The target is a 4Fe-4S dicluster domain-containing protein from Eubacteriales: MKLISPDTTKCVKCYACTEVCPMKVIGISASGFPEPKSYAYRLCINCGYCVDICVFDALHHKVRKQRSSDPGAAIRRYEEMKKKRKSEQEIK

The starting antibody Fv, numbered sequentially along each chain, is: VH: QVQLVQSGAEVKKPGSSVKVSCKASGGTFKMYVYHWVRQAPGQGLEWIGRIVPFFDNTNYNQKFKGRATITADKSTSTAYMELSSLRSEDTAVYYCARGPKKPPNSLDYWGQGTLVTVSS VL: QIQLTQSPSSLSASVGDRVTITCSASSSVKDIYWYQQKPGKAPKAWIYYTSNLQSGVPSRFSGSGSGTDYTLTISSLQPEDFATYYCQQSDGSTNTFGGGTKVEIK

Predicted complex (target, then binder):
């Protein structure tokens, strides 16, 4: 059983779920869908940000089975990660 | 009620660019996937690309990579498609389309189409 | 990239005929979507997830298939069914359309 499994009929491969993961345990499969990295079970903190950020309801998490009714924390983290990536690019 | 209203027809010269707009109403604009599809006269449908405005995430048909640019303006609920280096073969009706949230790649709602004519 | 080949490219049939349109994928796909387009109009979503009719689509339409081979069937052709039908697949981020099948009423 995978920690993370996408519904491939709903997933649009935007990768927002990989962006919000604080432990960076979500990788990309050969077919381009999100999947857990080999060490994901050890490092995942079950925060549910990946499920919550997915506006298409395309991601199943083995532990966090339902999206939060208030995904605000996941949205704030996504926006922080976008800002951090942009700032790092400007320094380089 | 979902509506997609596109900008008007355009006549362009080879080598120029065109930017077609698609104003959406009905639902929260940024939460959906917006697709661009074209149809040359007497020909079939050809997918150009799509945008997820919430994430500013795009993907393109490889055929149009380097020439097509898809953007969105969340403040005006408008998606855009710009095609550069126009050729006579780019003469077509350009459609925007939107899926429901589930499944987002079903093109359930279509704009009225925008005729772009590239004349040499 | 997955190619979709529709067959036939066009057909003529009489009112009341059973019409079958095929869509063959170059490799296995999970689902096919179908669209109806009348001349001078934008396409309309017709069937999603292979077999589910969109709202307002008459029950004489059906879709089926799996793997690489999919069909759209009209059990009893009506005059308003004159149109071109397109199949579509998605891999999540990229979409492909078939070439279309034009249905003409005799």
């Amino acid at each position: 059983m995978k920690l993370i499994s996408p519904d491939t009929t709903k997933c649009v491969k935007c990768y927002a779920c990989t962006e919000v993961c604080p432990m960076k345990v979500i990788g990309i499969s050969a077919s381009g869908f999100p999947e857990p990295k080999s060490y994901a079970y050890r490092l995942c903190i079950n925060c549910g940000y990946c499920v919550d950020i997915c506006v298409f309801d395309a991601l199943h998490h083995k532990v966090r089975k339902q999206r939060s009714s208030d995904p605000g924390a996941a949205i704030r983290r996504y926006e922080e990660m976008k800002k951090k990536r942009k700032s790092e690019q400007e320094i380089k | 009620q979902v509506q997609l209203v596109q900008s008007g027809a355009e006549v362009k010269k080879p080598g120029s660019s065109v930017k077609v707009s698609c104003k959406a109403s009905g639902g929260t604009f940024k939460m959906y996937v917006y697709h661009w599809v074209r149809q040359a006269p007497g020909q079939g449908l050809e997918w150009i690309g799509r945008i997820v405005p919430f994430f500013d995430n795009t993907n393109y048909n490889q055929k149009f990579k380097g020439r097509a640019t898809i953007t969105a303006d969340k403040s005006t609920s408008t998606a855009y498609m710009e095609l550069s280096s126009l050729r006579s073969e780019d003469t077509a009706v350009y459609y925007c389309a939107r899926g429901p949230k589930k499944p987002p790649n079903s093109l359930d709602y279509w704009g009225q189409g925008t005729l772009v004519t590239v004349s040499s | 990239q997955i190619q979709l080949t529709q067959s036939p490219s066009s057909l003529s049939a009489s009112v009341g005929d059973r019409v079958t349109i095929t869509c063959s994928a170059s490799s296995s796909v999970k689902d096919i979507y179908w669209y109806q387009q009348k001349p001078g109009k934008a396409p309309k979503a017709w069937i999603y997830y292979t077999s589910n009719l969109q709202s307002g689509v008459p029950s004489r339409f059906s879709g089926s298939g799996s793997g690489t081979d999919y069909t759209l069937t009209i059990s009893s052709l009506q005059p308003e069914d004159f149109a071109t039908y397109y199949c579509q697949q998605s891999d999540g981020s990229t979409n492909t359309f078939g070439g279309g099948t034009k249905v003409e009423i005799k």

The site centers on two target loops, T8 to Y15 and V55 to D57, with nearby helices supplying A16, I53, I75 and Y78. Heavy-chain CDR-H2 covers a largely hydrophobic patch, while heavy-chain K102 and light-chain D91 form salt bridges with target D57 and K13, respectively. All structures and binding effects here are computed, not measured. Each mutant is compared with the parent, the best design so far.

Heavy-chain N57→M replaces an asparagine that rests against target C14 and hydrogen-bonds to its backbone. The calculation disfavors the mutant. Methionine keeps the packing but cannot make that bond, which probably contributes. The heavy-chain F55 backbone bond to target Y78 and the K13 salt bridge also disappear.

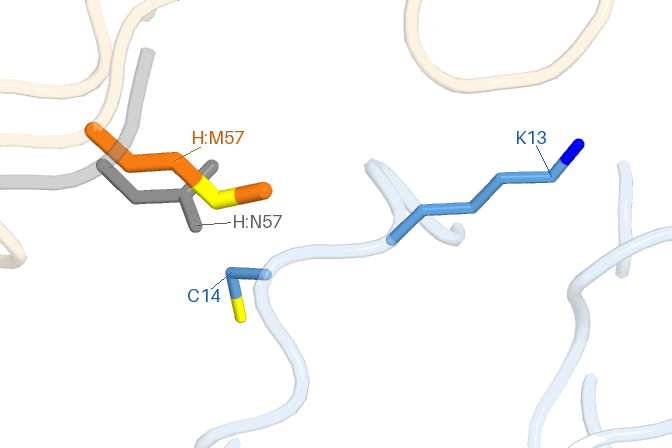
Heavy-chain N57→M beside target K13 and C14, with the old side chain gray, the new one orange and target residues blue. The close-ups each come from a single predicted structure, whose polar contacts are dashed; a bond that most other predictions lack is treated as absent in the text.

Heavy-chain F55→L alters a residue touching target C14, A16, I53, V55 and Y78. A weaker binder is expected. Leucine adds a backbone hydrogen bond to target K82, apparently too little to offset losing the V55 contact and, elsewhere, the K13 salt bridge.

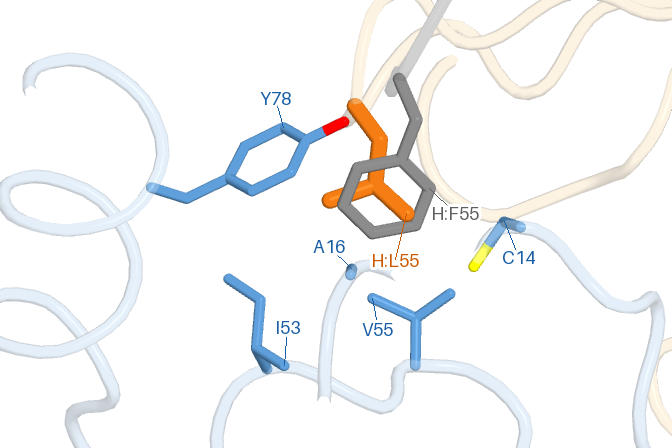
Heavy-chain F55→L among target C14, A16, I53, V55 and Y78.

Heavy-chain M31→E + heavy-chain F55→N + light-chain D31→L changes that same phenylalanine, a methionine lying against target V55 and an aspartate grazing target T9. The combination is predicted to stabilize the complex and becomes the parent.

Heavy-chain N55 hydrogen-bonds to target Y78 and the C14 backbone, and light-chain L31 settles against T9, while heavy-chain E31 makes only marginal contact. Heavy-chain V52 now reaches C14, and heavy-chain F54 reaches A16 and Y78. Polar bonding at position 55 may work because its neighbors take over the packing, but no single substitution can be credited.

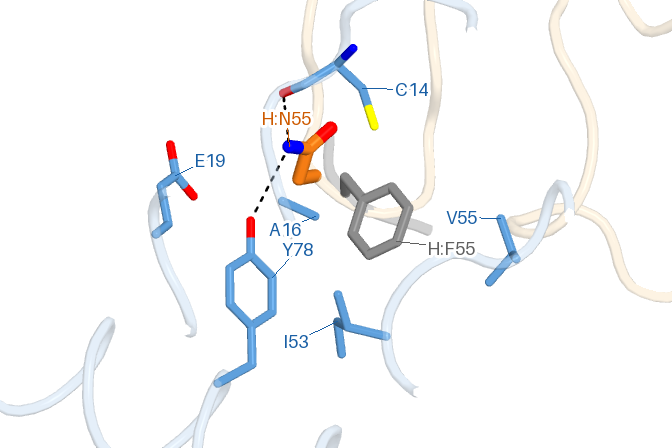
Heavy-chain F55→N with target C14, A16, E19, I53, V55 and Y78.

Heavy-chain F54→Y + light-chain D91→G + light-chain S93→I changes the ring covering target A16, I53, V55 and Y78, along with both partners of target K13. This mutant is strongly disfavored by the calculation. The antibody sits differently, with no steady contact from the tyrosine and only glancing ones from the glycine and isoleucine. Disturbing two anchors together may explain the move.

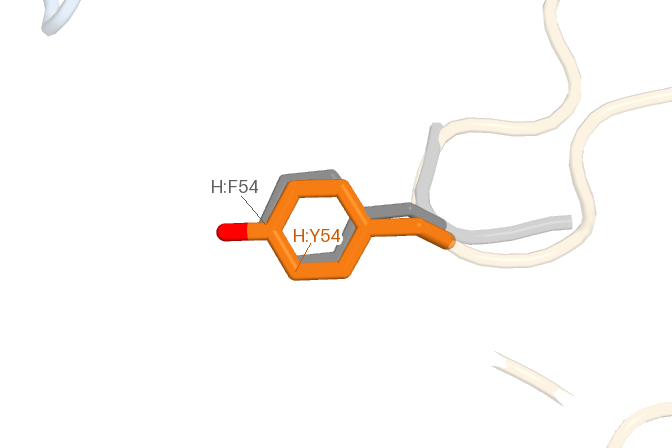
Heavy-chain F54→Y, with the parent laid onto the new pose and no target residue near enough to draw.

Heavy-chain R50→E reverses the charge of a residue hydrogen-bonded to the target V12 backbone. Predicted binding is far weaker, and no reliable pose emerges. Glutamate cannot donate the bond as arginine does, a plausible cause.

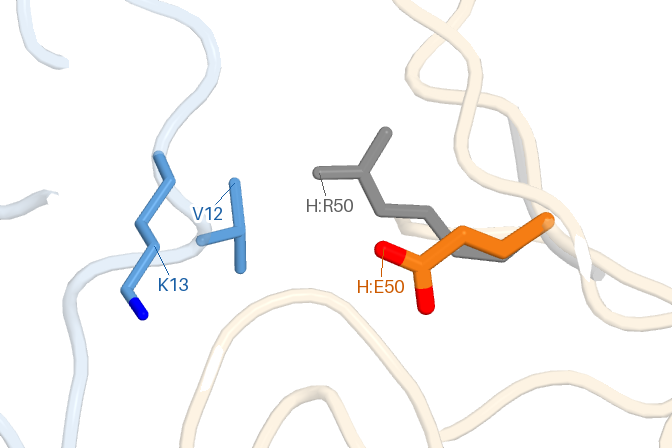
Heavy-chain R50→E near target V12 and K13.

Light-chain G92→L adds a side chain where glycine just brushes target C11 and V12. The substitution is predicted to destabilize the complex greatly. Leucine finds no lasting contact, suggesting that the loop needs glycine's small size or backbone freedom.

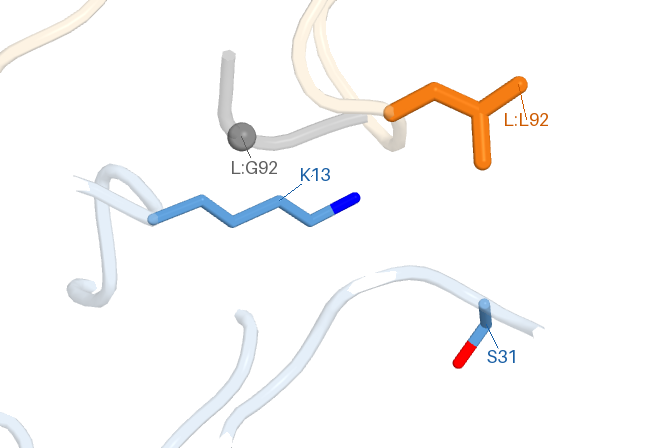
Light-chain G92→L near target K13 and S31, with the parent laid onto the new pose.

Light-chain G92→D puts an acid at the same spot beside target C11 and V12. The calculation strongly disfavors it. Aspartate only skims K13, while light-chain D91 loses its salt bridge and light-chain S93 its packing with that lysine. The new side chain seems to disturb its neighbors.

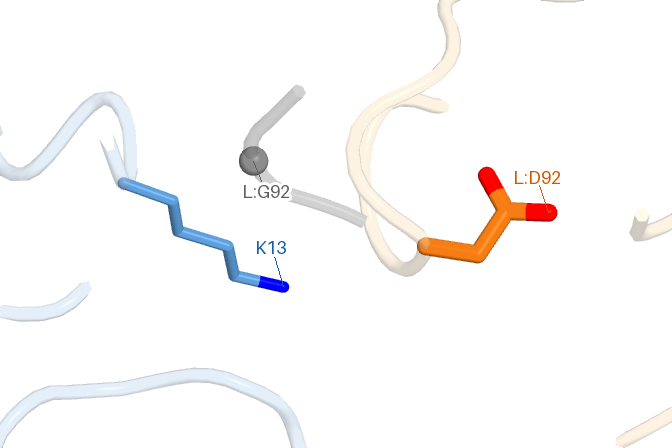
Light-chain G92→D beside target K13, with the parent overlaid on the new pose.

Heavy-chain F54→T trades the ring on target A16, I53, V55 and Y78 for a small polar group. The mutant is expected to be a much weaker binder. It adopts another pose, with threonine scarcely reaching target V12. Threonine is probably too small to cover the hydrophobic patch.

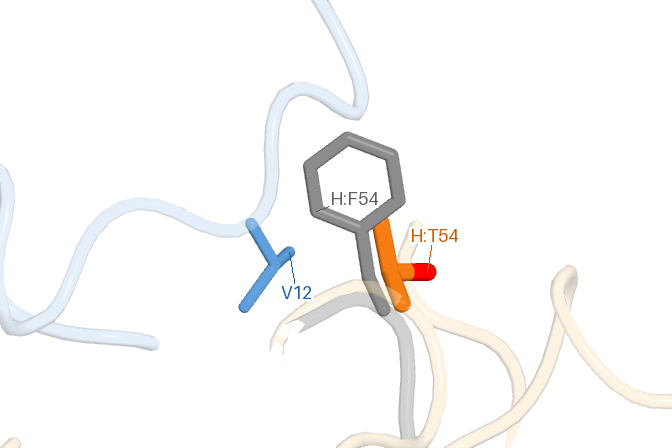
Heavy-chain F54→T near target V12, with the parent overlaid on the new pose.

In heavy-chain N55→H + heavy-chain P104→D + light-chain K30→T, the original asparagine bonds to target C14 and Y78, the proline lies against K10, V12 and F56, and the lysine grazes T8 and T9. Severe destabilization is predicted, and the antibody cannot be placed with confidence. A charge against V12 and F56 could be costly, though the effects cannot be separated.

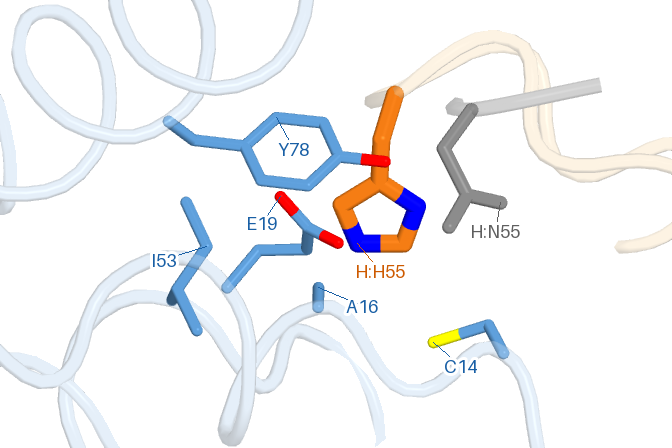
Heavy-chain N55→H with target C14, A16, E19, I53 and Y78.

Heavy-chain F54→L + K102→V + N105→W replaces the ring on the hydrophobic patch, the lysine paired with target D57 and an asparagine brushing target V12. The calculation disfavors this set by a wide margin. In a new pose, valine meets target A16, E19, I53 and Y78, tryptophan covers C14, V55 and F56, and leucine has no steady partner. The new packing apparently cannot replace the original arrangement.

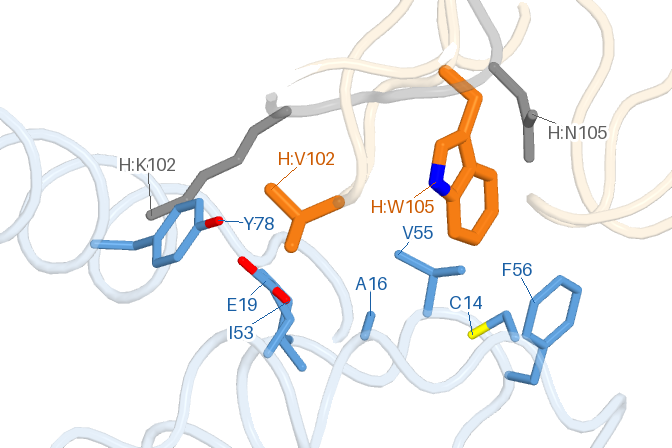
Heavy-chain K102→V + N105→W with target C14, A16, E19, I53, V55, F56 and Y78, the parent laid onto the new pose.

Heavy-chain V33→P + heavy-chain N57→H + light-chain S93→M changes a valine against target V12 and F56, an asparagine against C14 and a serine against K13. Weaker binding is predicted. The pose shifts, leaving proline on V55 and F56, histidine on C14 and methionine on V12. Other contacts form, including a bond from heavy-chain K101 to the target S69 backbone. However, heavy-chain R50 and N55 lose their bonds to the V12 and C14 backbone, which may matter more.

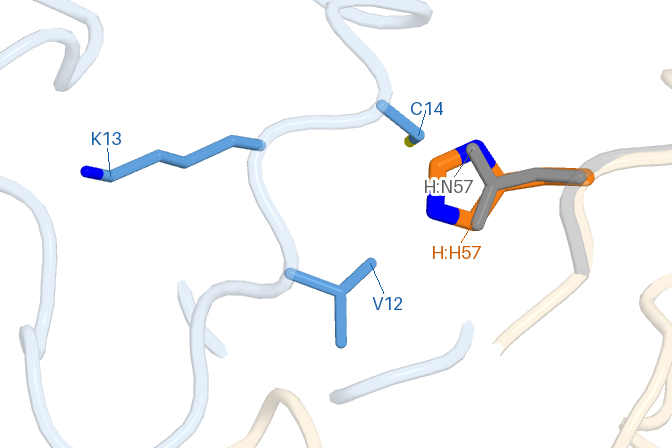
Heavy-chain N57→H by target V12, K13 and C14, with the parent superimposed on the new pose.

Heavy-chain N57→E + heavy-chain P104→N + light-chain K30→A alters the contact with target C14, the proline on K10, V12 and F56, and a faint contact with T8 and T9. The complex is predicted to be far less stable. Glutamate still touches C14, and the new asparagine bonds to the backbone of T9, K10 and C11. Yet position 104 leaves F56 and the K13 salt bridge breaks, so extra hydrogen bonds need not mean a better interface.

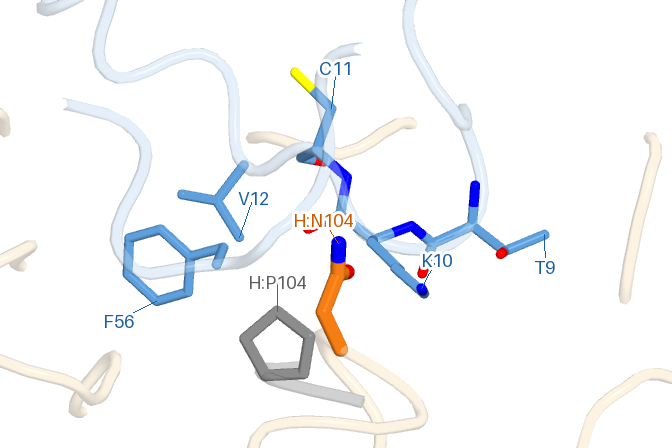
Heavy-chain P104→N with target T9, K10, C11, V12 and F56.

Light-chain G92→I places a branched side chain at the glycine bordering target C11 and V12. A much weaker binder is expected. Isoleucine makes only slight contact with K13. Taken with leucine and aspartate, this points to limited room or a backbone preference, whatever the polarity.

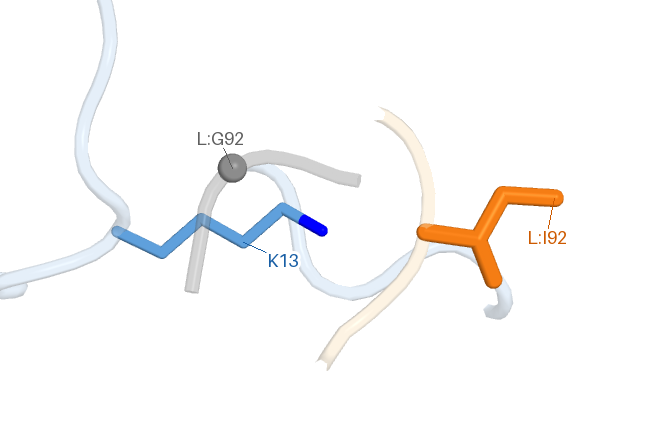
Light-chain G92→I beside target K13, with the parent superimposed on the new pose.

Light-chain S93→T adds a methyl group to the serine resting on target K13. The calculation heavily disfavors it. Threonine still touches K13, but the light-chain D91 salt bridge is lost, suggesting that this pairing is sensitive to even a little nearby bulk.

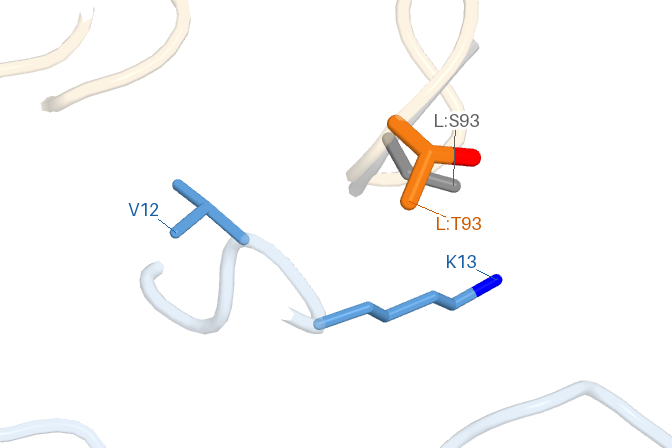
Light-chain S93→T next to target V12 and K13.

Heavy-chain F54→Y + heavy-chain P104→I + light-chain S93→R changes the residues on the target's hydrophobic patch, its K10, V12 and F56 surface, and K13. The mutant is expected to bind far more weakly. With no dependable pose, the contacts cannot show which substitution is responsible.

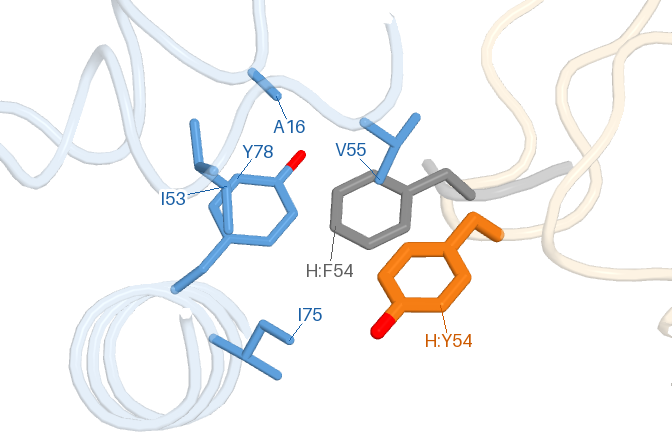
Heavy-chain F54→Y laid onto the parent's pose, with target A16, I53, V55, I75 and Y78.

Heavy-chain P100→T replaces a CDR-H3 proline that has no persistent target contact. The mutant is favored by the calculation and becomes the parent. Threonine has no such contact either, so the interface offers no direct explanation, although removing proline might let the loop relax.

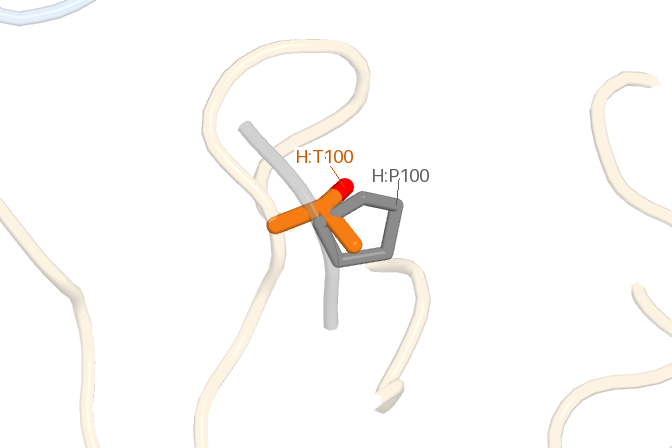
Heavy-chain P100→T, with no target residue close enough to draw.

Light-chain Q54→E adds a charge at a CDR-L2 position lacking any steady target partner. It is predicted to stabilize the complex and is carried forward. The glutamate also stays off the target. Elsewhere, heavy-chain F54 picks up packing with target I53, heavy-chain E31 is no longer near the like charge of target D70, and heavy-chain K101 leaves target P71. The benefit is presumably indirect.

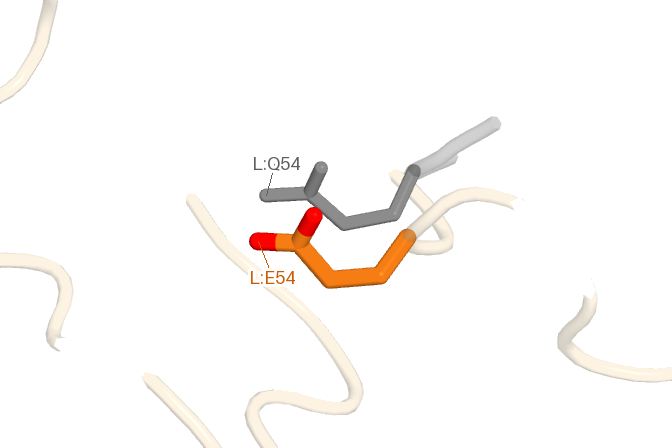
Light-chain Q54→E, with no target residue within drawing range.

Heavy-chain P104→K replaces the proline nestled against target K10, V12 and F56. A large destabilization is predicted. Lysine holds no stable contact, and heavy-chain N55 loses a hydrogen bond to target E19. Lost nonpolar packing is a likely cause, perhaps compounded by repulsion from K10.

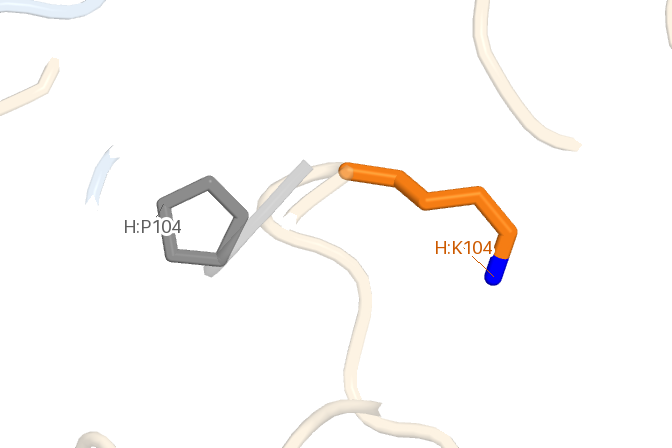
Heavy-chain P104→K, with the parent laid onto the new pose and no target residue near enough to show.

The best design carries heavy-chain M31→E + F55→N + P100→T and light-chain D31→L + Q54→E. It has a confidently modelled interface and is expected to be a much stronger binder than the start: VH: QVQLVQSGAEVKKPGSSVKVSCKASGGTFKEYVYHWVRQAPGQGLEWIGRIVPFNDNTNYNQKFKGRATITADKSTSTAYMELSSLRSEDTAVYYCARGTKKPPNSLDYWGQGTLVTVSS VL: QIQLTQSPSSLSASVGDRVTITCSASSSVKLIYWYQQKPGKAPKAWIYYTSNLESGVPSRFSGSGSGTDYTLTISSLQPEDFATYYCQQSDGSTNTFGGGTKVEIK

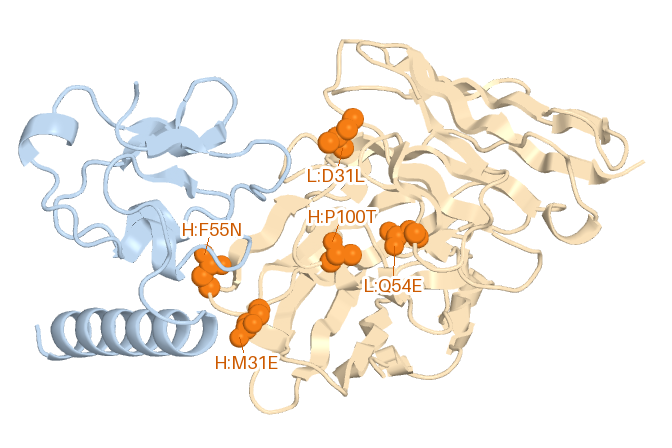
The final complex, with the target pale blue, the antibody pale orange and the substituted side chains as orange spheres.

Against this target, the predictions favor nonpolar packing bordered by hydrogen bonds to the loop backbone. On the heavy chain, that means phenylalanine at 54 over target A16, I53, V55, I75 and Y78, with compact V33, V52 and P104 around target F56. Heavy-chain R50, N55 and N57 supply the polar groups that bond to the backbone of target V12 and C14. Charges are matched around this core: heavy-chain K30 with target E79, heavy-chain K102 with D57, and light-chain D91 with K13. Beside that last pair, the light chain fares best with glycine at 92 and serine at 93, while its L31 and Y49 cover target T9.

The calculations argue against enlarging light-chain G92 or S93, reversing the charge of heavy-chain R50, or replacing heavy-chain F54 or P104. They leave room for changes outside direct contact, as at heavy-chain 100 and light-chain 54, that keep the central interactions intact.